# Shaping a minibinder for a STAS/SEC14 domain protein

The target is a STAS/SEC14 domain-containing protein from Alteromonadaceae, and the binder is a helical miniprotein of 67 residues.

Target sequence: MQETAHGNFSIEVDGRLLINRYSEGFNIVGINALTSALLDAAKSLDKWVLLQLPEPSAGLTNDAIPVMLHAYNQLQKAGCVAVGLHDNSLFVRAGYTHKGITVTLPFLIDKEESKLRSWLMARLDD

Starting binder: MDYEKEIEELLEEFKELKEEGDSKEDIRDIGDAIIEVYFKMDPEEMNKIFSKYRDQLLDLIEELEKQ

Computed backbone of the complex, before any changes:
């Protein structure tokens, strides 16, 4: 019997902007659950952007990090044209910057949520 | 492995460095060490550690942001 999904998340759809809030530790199963939920939330959108807002408690297990980085490619194929990640969790930021894995879609990490939102909306106009 | 004890010891070291006004480089080294321990944990350990040491971890994060 395999692991259960770990990690808490919610998804809000505001037009072509998806807002994903999340907290606590995510394993691979948890990342797959989040990815599936994002794809489902965007299924009627041909072009959209993602704003991710981790709580400070948020983090990914070491083996879940590459799974999440790969998941961004799945989102891109499903119409996601940019991702903004709020720099609010030391563990999330460290995981993304320490693995050396390149995300191919436009990706911005910033401490200011307002900058992320403006940047994402500009990507929708491209 | 007792990751909780490792985190507790690192957070005690952070407290001492902060009180002494020591270098920002030393505080960053503590942060890096905590990150290394964190990535050895499973989700239940991560949640337990953050729940128990929330205020100290938030204080460390705030200090690192002053960098």
């Amino acid at each position: 019997m395999q692991e259960t999904a770990h990690g808490n998340f919610s998804i809000e759809v505001d037009g072509r902007l998806l807002i994903n809030r999340y907290s606590e530790g995510f394993n691979i199963v948890g990342i797959n659950a989040l990815t599936s939920a994002l794809l489902d939330a965007a299924k009627s959108l041909d072009k959209w952007v993602l704003l991710q807002l981790p709580e400070p408690s948020a983090g990914l297990t070491n083996d879940a990090i590459p799974v999440m980085l790969h998941a961004y490619n799945q989102l891109q194929k499903a119409g996601c044209v940019a991702v903004g990640l709020h720099d609010n969790s030391l563990f999330v930021r460290a995981g993304y910057t320490h693995k050396g894995i390149t995300v191919t879609l436009p990706f911005l990490i910033d401490k200011e949520e307002s900058k992320l939102r403006s940047w994402l909306m500009a990507r929708l106009d491209d | 492995m007792d990751y909780e004890k490792e985190i507790e010891e690192l957070l005690e070291e952070f407290k001492e460095l902060k009180e002494e006004g020591d270098s920002k480089e030393d505080i960053r080294d503590i942060g890096d060490a905590i990150i290394e321990v964190y990535f050895k944990m499973d989700p239940e350990e991560m949640n337990k550690i953050f729940s128990k040491y929330r205020d100290q971890l938030l204080d460390l994060i705030e200090e690192l942001e002053k960098q």

The site combines target loops around G25 and P56 with helical residues N62, L90 and F91. The binder's second and third helices lie against it. All structures and binding effects here are computed predictions, not experimental findings.

Each design makes replacements in the baseline, the best binder so far.

## 1. Positions 38 and 39

Q: Y38 touches target F91, while F39 touches target N62, I65, A94 and G95. What happens to binding with Y to F at position 38 and F to G at position 39?

A: It is predicted to go up, and both replacements join the baseline. F38 still meets target F91, and G39 forms a backbone-to-backbone hydrogen bond with target N62. Less bulk may allow a closer approach, though neither replacement is tested alone.

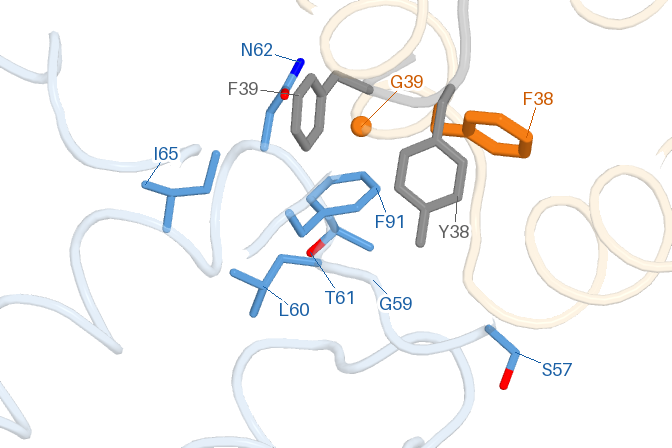
Replacements F38 and G39 near target N62 and F91, with old side chains gray, new ones orange and target residues blue. The close-ups each come from a single predicted structure, whose polar contacts are dashed; the text counts only contacts that most of the models share.

## 2. Positions 46 and 60

Q: M46 rests on target G59, L60 and T61, and the binder's own L60 on target L90. Does binding survive M to E at position 46 and L to Q at position 60 intact?

A: No, predicted binding weakens sharply, with no reliable pose. Burying a charge at position 46 may be costly, but both replacements could contribute.

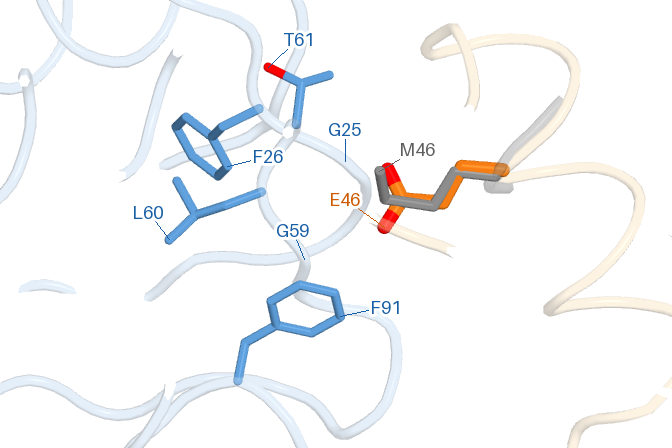
Replacement E46, overlaid on the baseline pose, near target G59, L60 and T61.

## 3. Position 38

Q: F38 lies against target F91. What is the binding consequence of F to T at position 38?

A: Reduced binding is predicted. Threonine hardly reaches target F91, and binder F50 shifts its contact from target P56 to that ring. A small polar side chain probably cannot replace the aromatic packing.

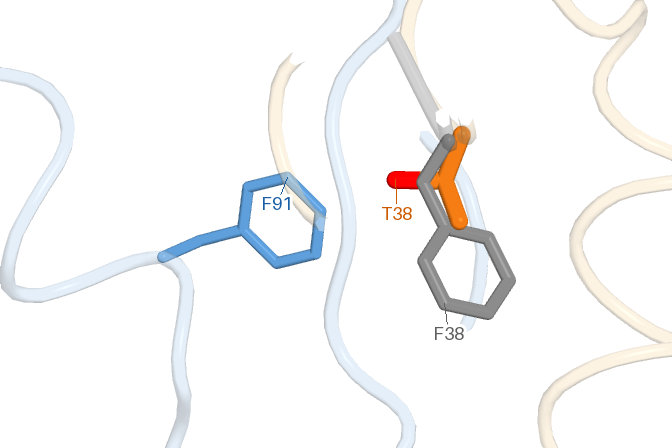
Replacement T38 beside target F91.

## 4. Position 56

Q: Q56 has no lasting target contact. Is Q to D at position 56 an improvement or a regression?

A: Neither; predicted binding is on par, and Q56 stays. Aspartate also finds no steady partner, which likely explains the indifference.

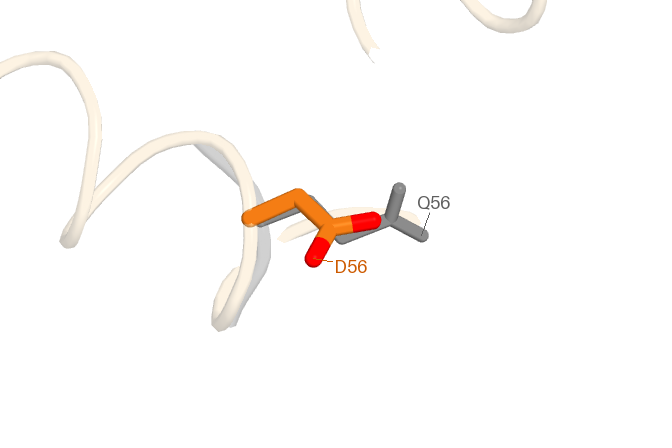
Replacement D56, with no target residue close enough to draw.

## 5. Position 60

Q: Binder L60 leans on target L90. How does L to Q at position 60 look on its own?

A: Poor; modelled binding deteriorates. Glutamine only grazes target L90, suggesting that the hydrophobic contact between the leucines matters.

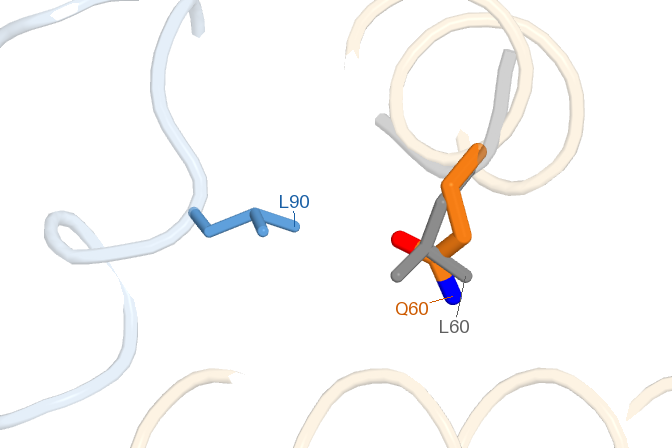
Replacement Q60 beside target L90.

## 6. Position 46

Q: M46 sits against target G59, L60 and T61. What happens to binding with M to H at position 46?

A: It is expected to go up, and H46 enters the baseline. Histidine touches target G25, G59 and F91 and hydrogen-bonds to the backbone of target S57. Its compact polar ring seems suited to loops with exposed backbone groups.

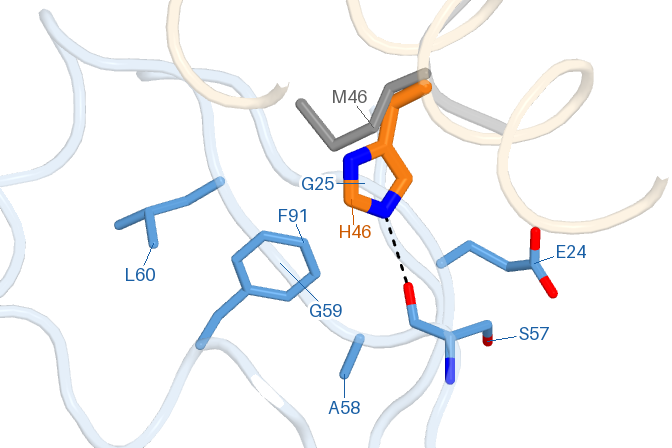
Replacement H46 among target G25, S57, G59 and F91.

## 7. Position 39

Q: G39 shares a backbone hydrogen bond with target N62. Does binding survive G to R at position 39 intact?

A: No, it weakens in the model. Arginine keeps that bond, touches target N62, I65 and A94, and bonds to the backbone of the last. These contacts do not explain the loss, though confining a long, charged side chain may be costly.

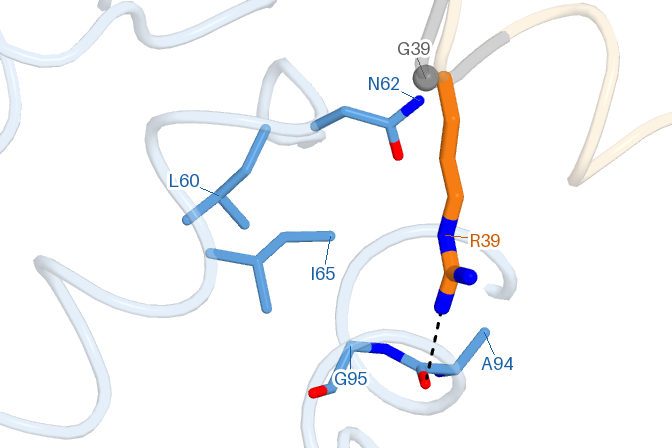
Replacement R39 near target N62, I65 and A94.

## 8. Positions 43 and 46

Q: P43 touches target H6, N27 and T61, while H46 engages target G25, S57, G59 and F91. What follows for binding from P to A at position 43 and H to W at position 46?

A: Reduced binding, by prediction. Alanine retains only target H6. Tryptophan keeps histidine's contacts and adds target L60 and T61, while binder G39 gains a hydrogen bond to target N62. Lost proline packing or crowding by the larger ring could be responsible.

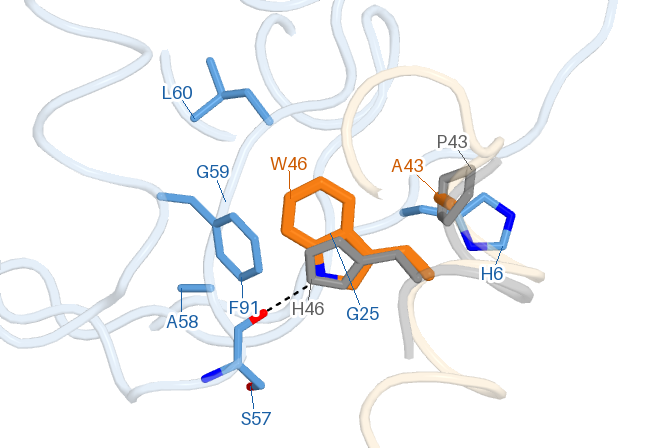
Replacements A43 and W46 near target H6, S57, G59 and F91.

## 9. Position 39

Q: G39 meets target N62 through its backbone. Is G to T at position 39 an improvement or a regression?

A: A predicted regression. Threonine preserves the hydrogen bond and adds packing against target N62. Its branched side chain may fit awkwardly where the backbones meet.

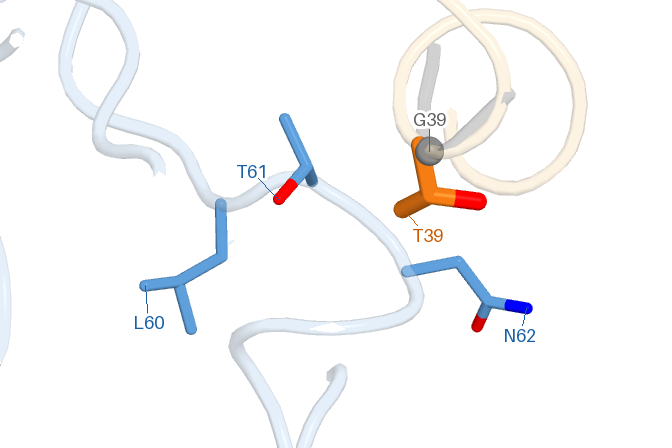
Replacement T39 near target L60, T61 and N62.

## 10. Positions 36 and 50

Q: E36 brushes target N62, and F50 covers target P56 and S57. How do E to I at position 36 and F to I at position 50 look for binding?

A: Very poor; predicted binding deteriorates greatly, and the binder cannot be placed with confidence. Losing the aromatic face against target P56 is a plausible cause, but the two effects are not separated.

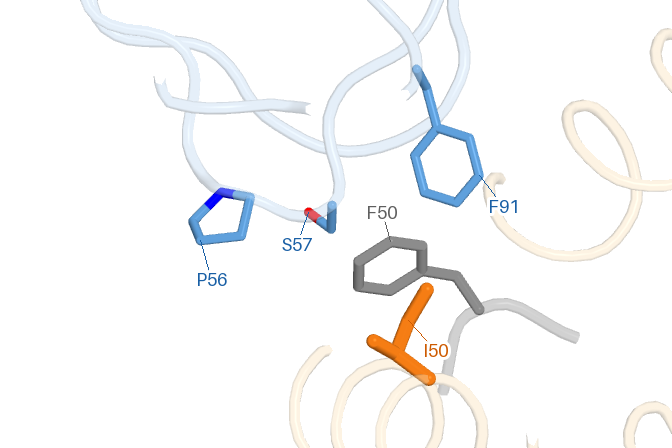
Replacement I50 with target P56, S57 and F91.

## 11. Position 39

Q: G39 bonds to the backbone of target N62. What happens to binding with G to K at position 39?

A: It is predicted to go down. Lysine keeps the bond and touches target N62 and I65. Like arginine and threonine, it adds contacts yet trails glycine, suggesting that side-chain bulk is unwelcome here.

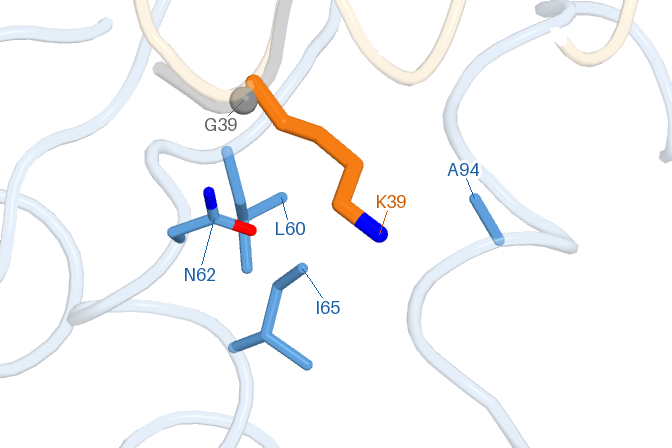
Replacement K39 near target N62 and I65.

## 12. Position 43

Q: P43 nestles against target H6, N27 and T61. Does binding survive P to L at position 43 intact?

A: No, computed binding weakens drastically, leaving no dependable pose. Proline probably provides both a compact fit and a rigid start to the binder's third helix.

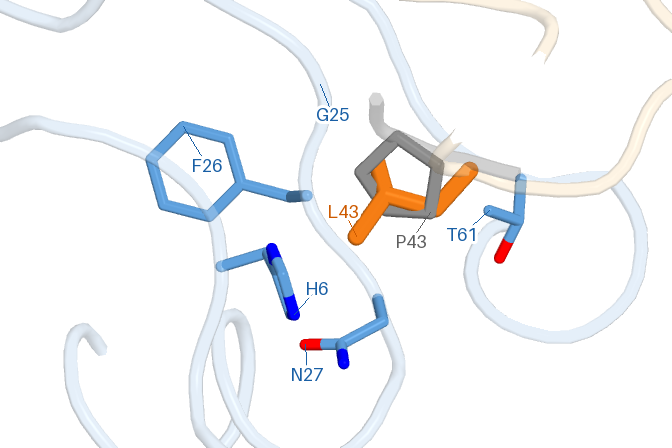
Replacement L43 with target H6, N27 and T61.

## 13. Position 35

Q: I35 contacts target L90 and F91. What is the binding consequence of I to E at position 35?

A: Essentially unaltered binding is predicted, and I35 stays. Glutamate touches target F91 and A94, perhaps packing with its carbon stem while its charge remains in water.

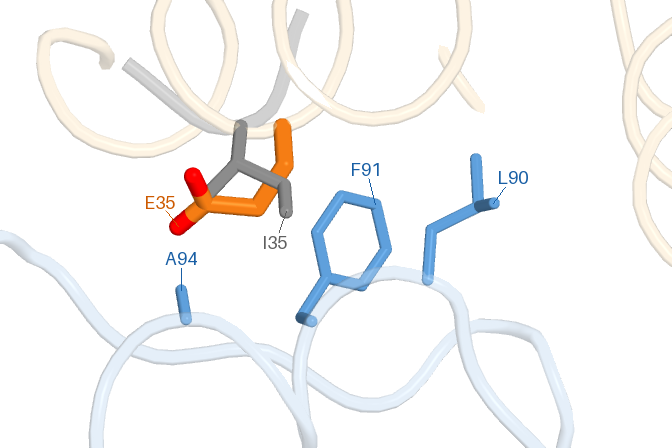
Replacement E35 near target L90, F91 and A94.

## 14. Positions 39 and 50

Q: G39 bonds to target N62, and F50 rests on target P56 and S57. Is G to R at position 39 with F to M at position 50 an improvement or a regression?

A: A large predicted regression, with no trustworthy pose. Arginine alone did less harm, so losing the ring at position 50 probably adds to the damage.

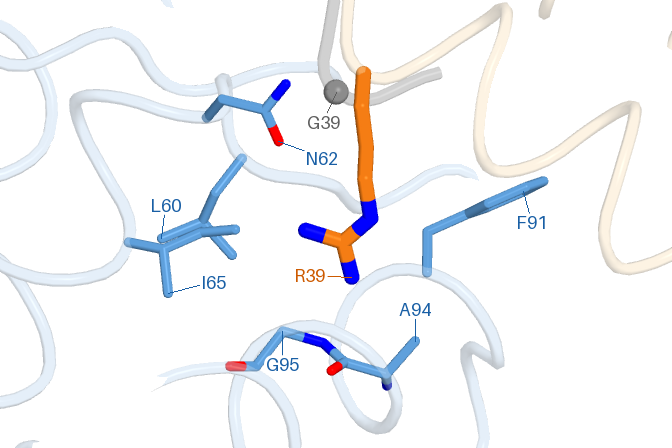
Replacement R39 with target N62, I65 and A94.

## 15. Positions 58 and 65

Q: L58 touches target P56, while E65 skims target D87, R93 and K111. How do L to M at position 58 and E to L at position 65 look for binding?

A: Poor; binding deteriorates in the model. M58 still meets target P56, L65 skims target D87 and K111, and binder G39 gains a hydrogen bond to target N62. The contacts offer no clear explanation, though leucine may suit its charged neighbours badly.

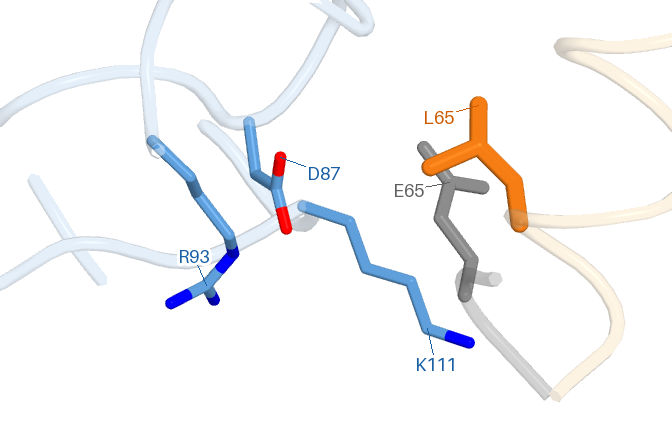
Replacement L65 near target D87, R93 and K111.

## 16. Position 61

Q: I61 presses against target S89 and L90. What happens to binding with I to M at position 61?

A: It is predicted to rise, and M61 joins the baseline. Methionine keeps both contacts and reaches target N88, while binder L57 now meets target L90. The longer, unbranched side chain probably follows this surface more closely.

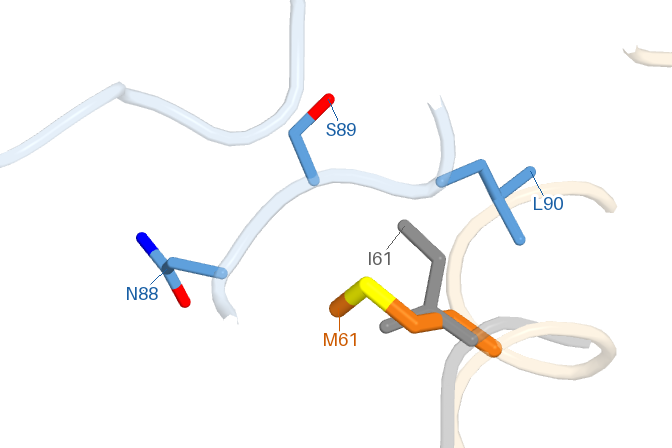
Replacement M61 beside target N88, S89 and L90.

## 17. Position 40

Q: K40 makes only glancing contact with target N62. Does binding survive K to N at position 40 intact?

A: Yes, predicted binding is about the same, and K40 stays. Asparagine hydrogen-bonds to target N62, but this may merely replace a bond to water.

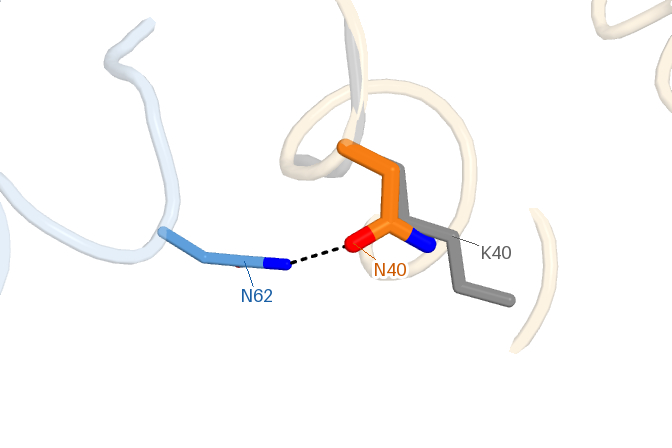
Replacement N40 beside target N62.

## What this target wants

The best design carries F38, G39, H46 and M61. It has a confidently modelled interface and is predicted to bind far better than the starting binder.

Final binder: MDYEKEIEELLEEFKELKEEGDSKEDIRDIGDAIIEVFGKMDPEEHNKIFSKYRDQLLDLMEELEKQ

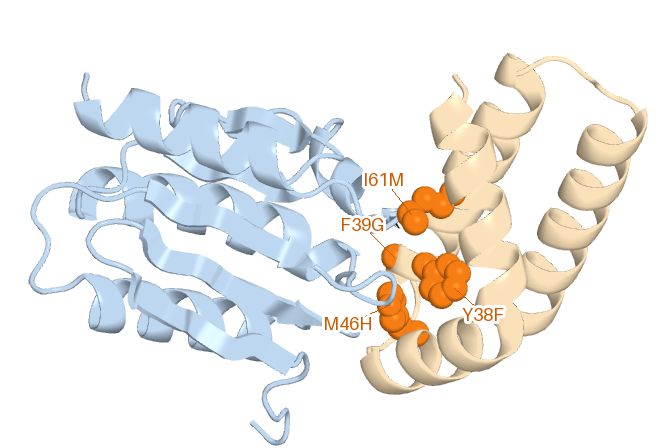
The final complex, with the target pale blue, the binder pale orange and side chains that differ from the start as orange spheres.

The predictions favor aromatic and hydrophobic packing: binder F38 against target F91, binder F50 across target P56, S57 and F91, and binder M61 along target N88 to L90. Leucine is also preferred to glutamine at binder position 60.

Near the target's backbone, they favor a precise fit. Binder G39 bonds to target N62, binder P43 tucks against target H6, N27 and T61, and binder H46 bonds to target S57. Binder N47, never varied, bonds to target G25.

Binder positions 35, 40 and 56 tolerate the replacements tried. The predictions argue against adding bulk at 39, shrinking the ring at 38 or replacing the proline at 43. Less directly, the paired replacements caution against an acid at 46 or losing the ring at 50. Extra contacts alone do not reliably improve predicted binding.